The target was a CENP-V/GFA domain-containing protein, and the starting design was a 93-residue minibinder.

Target sequence: MKGQCLCGKTHFEAEILNSDVHVCHCTMCRIHTSGVIMTLDIVPKSLNFTANSALKIYDSSEWGERGFCSECGTSLFWRMKNNEYCNVNVFALDLPETDLHLDSEIYIDHKPEFYAFKNHTKQMTEAEVLQLFNENE

Starting binder sequence: QRLKAKLTEAQLRLIDETLAAMEQGGGGARFFQAMLRLATDEEMERALRELRAVRARVRADTSLSPAQKKRRLRRERRRVKRRALDRLKARNQ

Backbone model:
Amino acid sequence: MKGQCLCGKTHFEAEILNSDVHVCHCTMCRIHTSGVIMTLDIVPKSLNFTANSALKIYDSSEWGERGFCSECGTSLFWRMKNNEYCNVNVFALDLPETDLHLDSEIYIDHKPEFYAFKNHTKQMTEAEVLQLFNENE
Amino acid sequence: QRLKAKLTEAQLRLIDETLAAMEQGGGGARFFQAMLRLATDEEMERALRELRAVRARVRADTSLSPAQKKRRLRRERRRVKRRALDRLKARNQ
Repeated sequence: MKGQCLCGKTHFEAEILNSDVHVCHCTMCRIHTSGVIMTLDIVPKSLNFTANSALKIYDSSEWGERGFCSECGTSLFWRMKNNEYCNVNVFALDLPETDLHLDSEIYIDHKPEFYAFKNHTKQMTEAEVLQLFNENE
Repeated sequence: QRLKAKLTEAQLRLIDETLAAMEQGGGGARFFQAMLRLATDEEMERALRELRAVRARVRADTSLSPAQKKRRLRRERRRVKRRALDRLKARNQ
């Protein structure tokens, strides 16, 4: 699967796990994208940048980092620093939208009240996400 | 309301890879991914309920030191997660 930023200076390849679109409502994602980021999960370690001169990686937390194009600002991916998880901006991928469906919304307790999706989705609060994610807590 | 469905071979492989990662002392991200993608609402709620119960039980045990609580919690959470993955695989029986 091939993808690129809005201006075309950043190109990548990735192997998607499926066509399930996921939304994160956390504050960091909303600030970074000015909206609701929609992503596909990829096979870990399958993300490969074929044109990267404008790629920037922002060290956004102890756990994760975000990649974006420095020329046009397109948000491209979020990944764990240990490479166990990565997702990509679904709209940066070159695939038919008719294959996609909205499956889940995480950090639903952080979503502002002024919008909502009509879709039926799996919904998880921050606490529920952390219960699944954490090894020790 | 999502209906239970049999897992594909690729989905079963995802579960097996998650189990293998958990044997090496990691796999939290993989477990999160597996449950989010594959679990029904009922399977997800059961796993979350069991994880909450383990945490409550271990925290309430006054016979354990902080270090013993940490080791017990890690062991018990891994057992809950393994059972949850085994329940997903059981759909194909």

All structures and effects on binding described here were predicted by computer, not measured.

## Mutant 1: F31L

F31, in the binder's second helix, packed against target L132. F31L was predicted to be strongly unfavorable for binding. The mutant could not be placed reliably on the target, suggesting that leucine, although also hydrophobic, could not supply the broad surface of the aromatic ring.

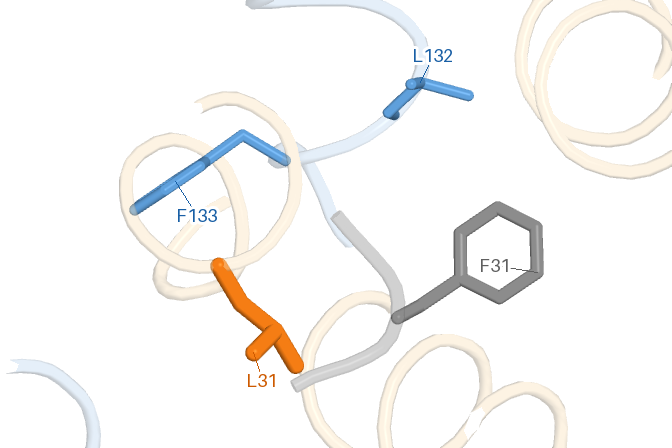
F31L near target L132 and F133, with the mutant laid onto the parent's pose (old side chain gray, new one orange, target residues blue). Throughout, dashed lines are the polar contacts of just the one model drawn; a bond that most other predictions lack is treated as absent in the text.

## Mutant 2: F32E

Binder F32 rested on a hydrophobic patch formed by target I106, V129, L132 and F133. In the prediction, F32E left the binder holding on far less tightly. No trustworthy binding arrangement emerged, probably because a carboxylate is costly to bury among nonpolar groups that cannot replace its hydrogen bonds to water.

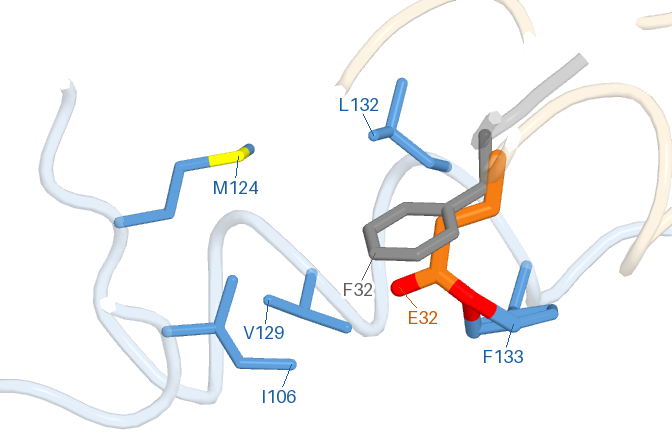
F32E with target I106, M124, V129, L132 and F133.

## Mutant 3: L73N

L73, in the binder's fourth helix, only grazed target N136 and E137. With L73N, affinity was expected to hold roughly steady. Asparagine brushed the same residues, so polarity seemed to matter little at this peripheral position. The parent was retained.

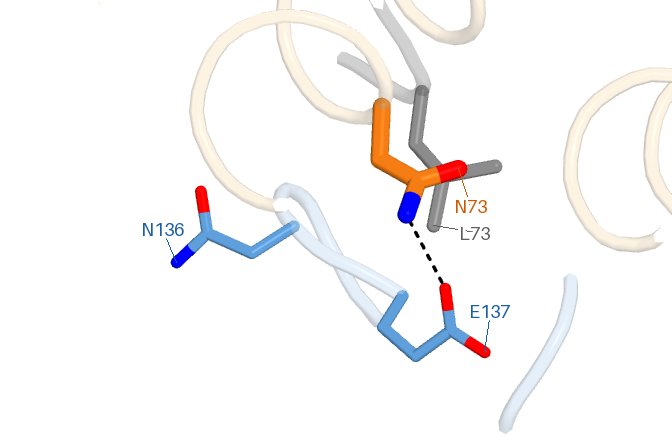
L73N beside target N136 and E137.

## Mutant 4: L38V

L38, at the end of the binder's second helix, lay just within reach of target K122. With L38V, the modelled binder held the target more firmly, and this mutant became the parent.

Valine itself made no lasting contact. Nearby, however, binder M35 gained a backbone hydrogen bond to target K122 and packing on L132, while binder L36 reached target M124. Binder R2 no longer lay near the like-charged target K122, though a few contacts elsewhere were lost. The benefit was probably indirect, with the smaller side chain letting the helix settle differently.

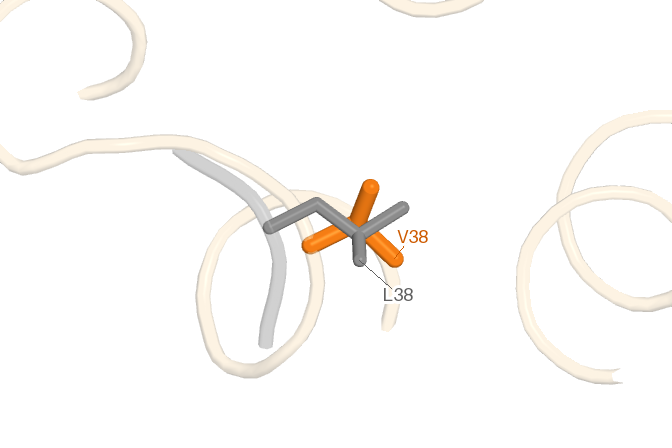
L38V, with no target residue close enough to be drawn.

## Mutant 5: Q33M

Q33, in the binder's second helix, packed on target Y85. Q33M was computed to be unfavorable for binding. Methionine kept that contact and added target L17 and D41, but binder M35, L36 and M44 lost contacts with target K122 or M124. A purely nonpolar side chain may have been a poor match for this partly polar surface.

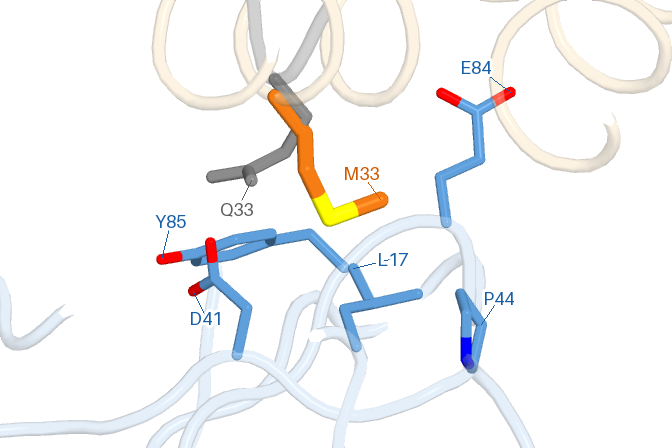
Q33M with target L17, D41, P44, E84 and Y85.

## Mutant 6: L48G

L48, in the binder's third helix, packed on target E128, Q131 and L132 and made a backbone hydrogen bond to Q131. L48G left the binder with a much looser predicted grip. Glycine made no stable contact, and the binder sat differently: its first helix gained contacts while G28, A29 and F31 lost some. The mutation probably both removed a hydrophobic support and destabilized the third helix.

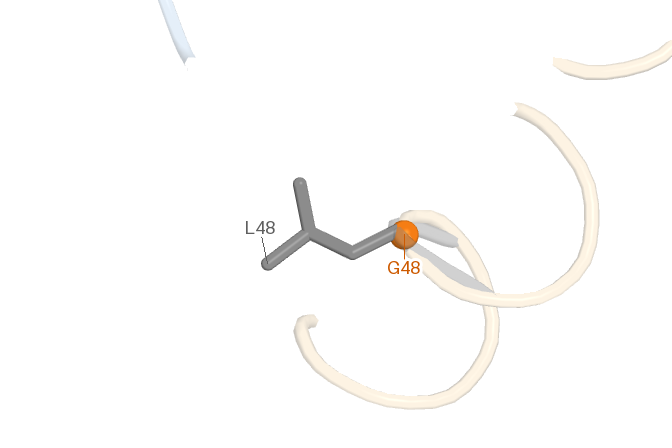
L48G, with the parent laid onto the mutant's pose and no target residue close enough to be drawn.

## Mutant 7: L36Y

Binder L36, in the second helix, packed on target H22, S104 and M124, and its backbone hydrogen-bonded to K122. With L36Y, affinity was expected to fall. Tyrosine left H22, reached I106 and made hydrogen bonds to the backbone of target E105, K122 and M124. However, binder M35, A39 and M44 all lost contacts with target K122, suggesting that the bulky ring won its interactions by displacing its neighbors.

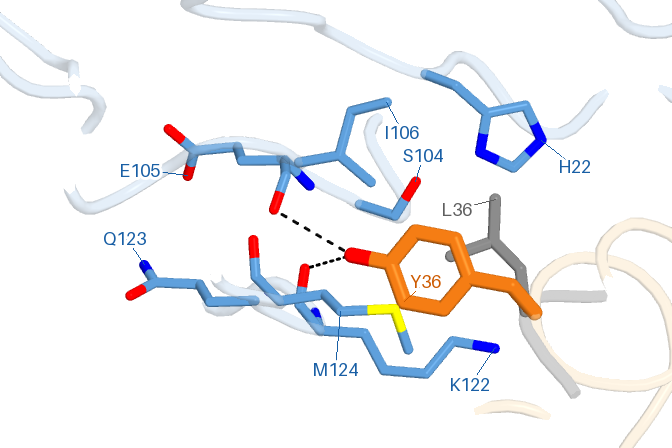
L36Y with target H22, S104, E105, I106, K122 and M124.

## Mutant 8: Q33L

The parent still carried Q33 against target Y85. With Q33L, the binder was predicted to hold the target less firmly. Leucine preserved that packing, but binder M35 and M44 lost contacts with target K122. As neither methionine nor leucine matched glutamine, its polar amide was probably useful here, although the parent's contacts did not show how.

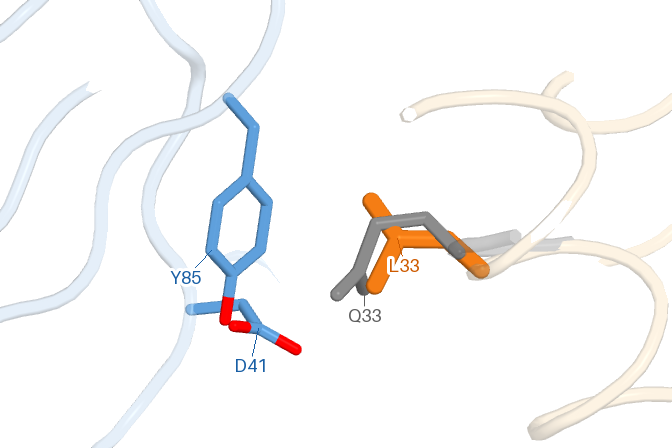
Q33L near target D41 and Y85.

## Mutant 9: K81R

K81, in the binder's fourth helix, hydrogen-bonded to the backbone of target L132 and N134, where the target's last helix ends. K81R was predicted to be unfavorable for binding. Arginine kept those bonds and added a salt bridge to target E135, but binder M35, M44 and L48 lost contacts. Lysine's compact ammonium group may have fitted the exposed carbonyls with less disturbance than the wider guanidinium.

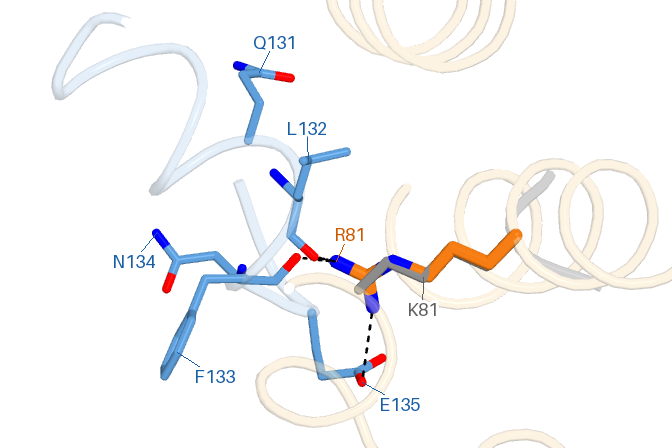
K81R with target Q131, L132, F133, N134 and E135.

## Mutant 10: R55H

R55, in the binder's third helix, made only glancing contact with target E137. In the model, R55H left the binder binding less tightly. Histidine's contact was equally marginal, so direct interactions did not explain the result. Losing a positive charge near the target's acidic tail may have contributed.

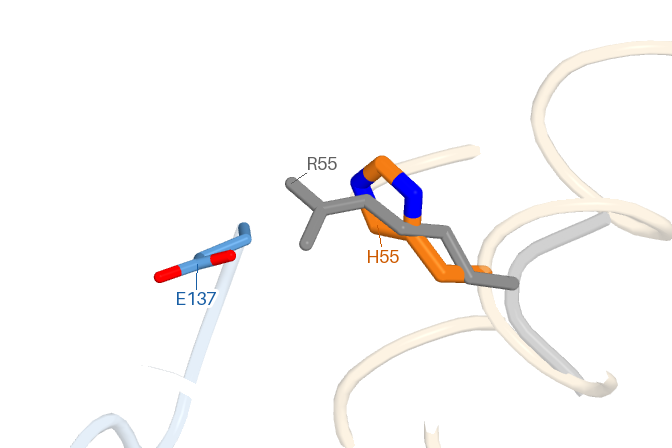
R55H beside target E137.

## Mutant 11: G28S

G28, at the start of the binder's second helix, made a backbone hydrogen bond to target E135. G28S was expected to lower affinity. Serine packed on and hydrogen-bonded to both F133 and E135, yet binder R77 lost its packing on target E137 and binder K81 lost its bond to target N134. Even a small side chain may have nudged the target's tail away from the fourth helix.

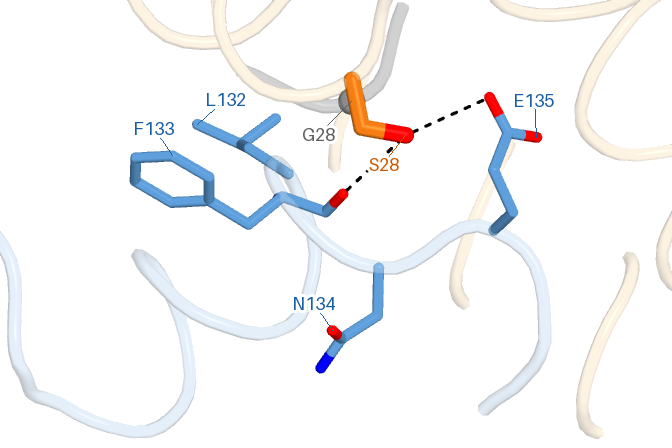
G28S with target L132, F133, N134 and E135.

## Mutant 12: F32I

In the current parent, F32 touched target I106, M124, V129, L132 and F133. With F32I, the modelled binder held the target about as firmly, and the parent was kept. Isoleucine reached only L132 and F133, and the binder shifted, bringing its first helix against target L17, V43 and P44. These contacts may have offset the lost packing. Unlike glutamate, a smaller hydrophobic residue appeared tolerable.

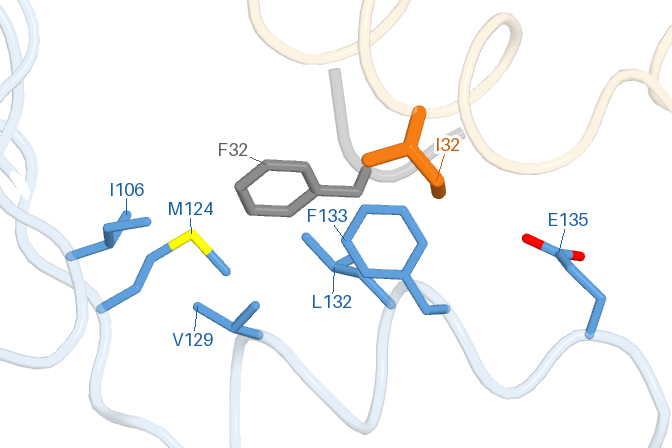
F32I with target I106, M124, V129, L132, F133 and E135.

## Mutant 13: G27A

G27, in the loop before the binder's second helix, hydrogen-bonded through its backbone to target E135. G27A was computed to be unfavorable for binding. Alanine kept the bond, but farther along the helix, M35 lost target K122 and L132, and L36 lost target S104. Glycine's backbone freedom may have helped to seat the helix.

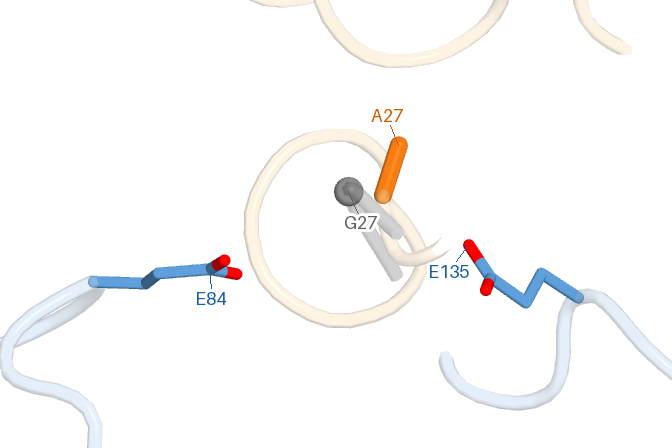
G27A near target E84 and E135.

## Mutant 14: A39E

A39, in the loop after the binder's second helix, made a backbone hydrogen bond to target K122. A39E was predicted to leave the binder binding far less tightly. Although a glutamate might seem a natural partner for that lysine, no dependable complex was obtained. The larger, charged side chain perhaps did not fit this turn.

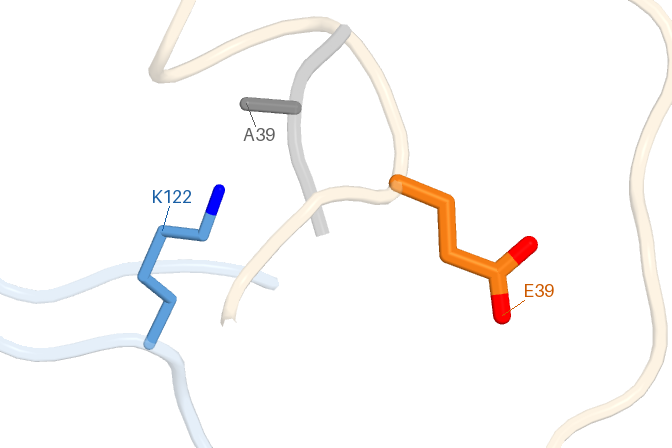
A39E near target K122, with the mutant laid onto the parent's pose.

## Mutant 15: D41Q

The binder's D41, in its third helix, lightly touched target H120 and K122. With D41Q, affinity was expected to stay about level. Glutamine merely skimmed target T121, K122 and Q123, suggesting that the negative charge contributed little at this edge. The parent was unchanged.

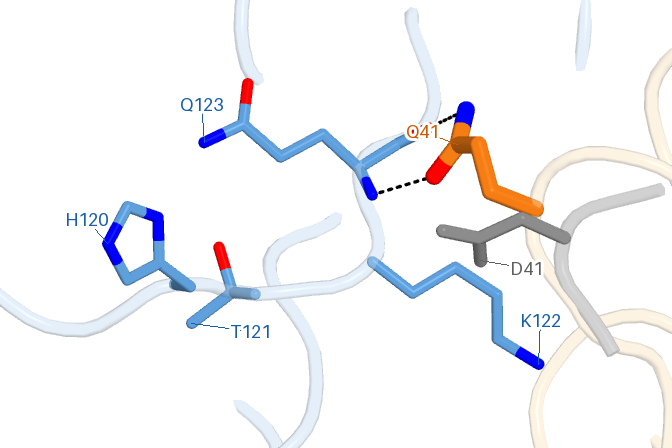
Binder D41Q with target H120, T121, K122 and Q123.

## Mutant 16: R37N

R37, in the binder's second helix, hydrogen-bonded to target N18 and H22, packed on H22 and formed a salt bridge with target D41. With R37N, the binder was predicted to hold the target more firmly, and the mutation was carried forward.

Asparagine hydrogen-bonded to target H22 and D41, made a backbone hydrogen bond to N18, and packed on L17 and D41. Binder R30 also gained a salt bridge with target E84. The short amide probably satisfied this polar site with less bulk and flexibility than arginine. Binder M35 lost its bond to target K122, as in several weaker mutants, so that bond alone could not account for their results.

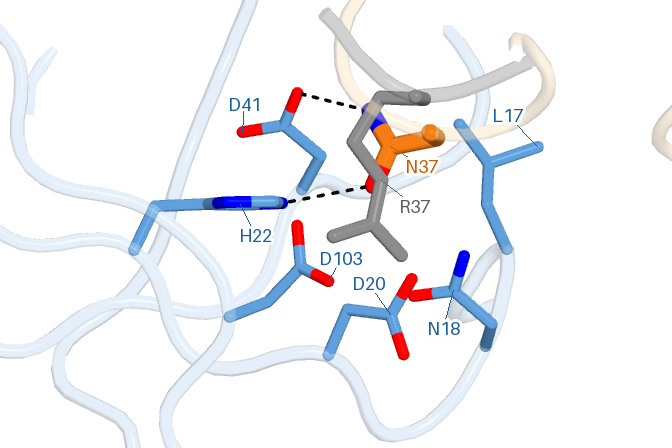
R37N with target L17, N18, D20, H22, D41 and D103.

## What the predictions favored

The best design was R37N/L38V, whose predicted binding was far better than that of the starting binder and whose interface was modelled with confidence.

Final binder sequence: QRLKAKLTEAQLRLIDETLAAMEQGGGGARFFQAMLNVATDEEMERALRELRAVRARVRADTSLSPAQKKRRLRRERRRVKRRALDRLKARNQ

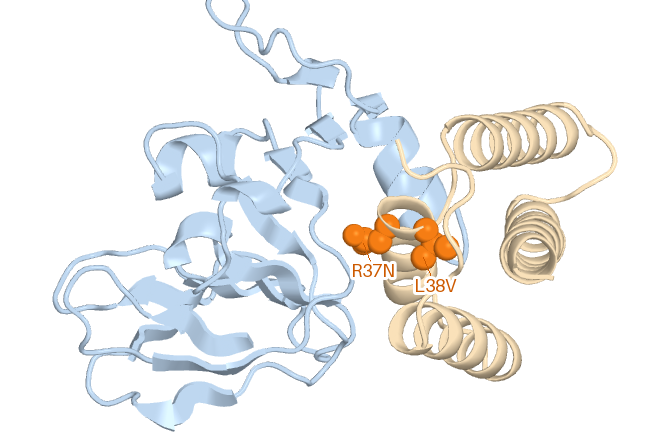
The whole final complex, with the target pale blue, the binder pale orange and the side chains changed by R37N/L38V as orange spheres.

The predictions favored a hydrophobic center, with binder F31, F32 and L48 gathered around target L132, and F32 also reaching V129 and F133. Position 31 did better with its aromatic ring, position 48 needed a side chain, and position 32 accepted isoleucine but not glutamate.

Against the polar surface around target H22 and D41, they favored neutral amides at binder positions 33 and 37, with leucine rather than tyrosine at 36. Compact residues suited both ends of the second helix: glycine at 27 and 28, valine at 38 and alanine at 39. Toward the target's acidic tail, lysine was preferred at binder position 81 and arginine at 55, while peripheral positions 41 and 73 tolerated the changes tried.

The changes to avoid were those that thinned the hydrophobic center, put a charge into it, or added bulk where the binder's backbone met target K122 and E135. Extra contacts at a mutated residue often came with losses among its neighbors, so the predictions favored side chains that fitted without disturbing the rest of the interface.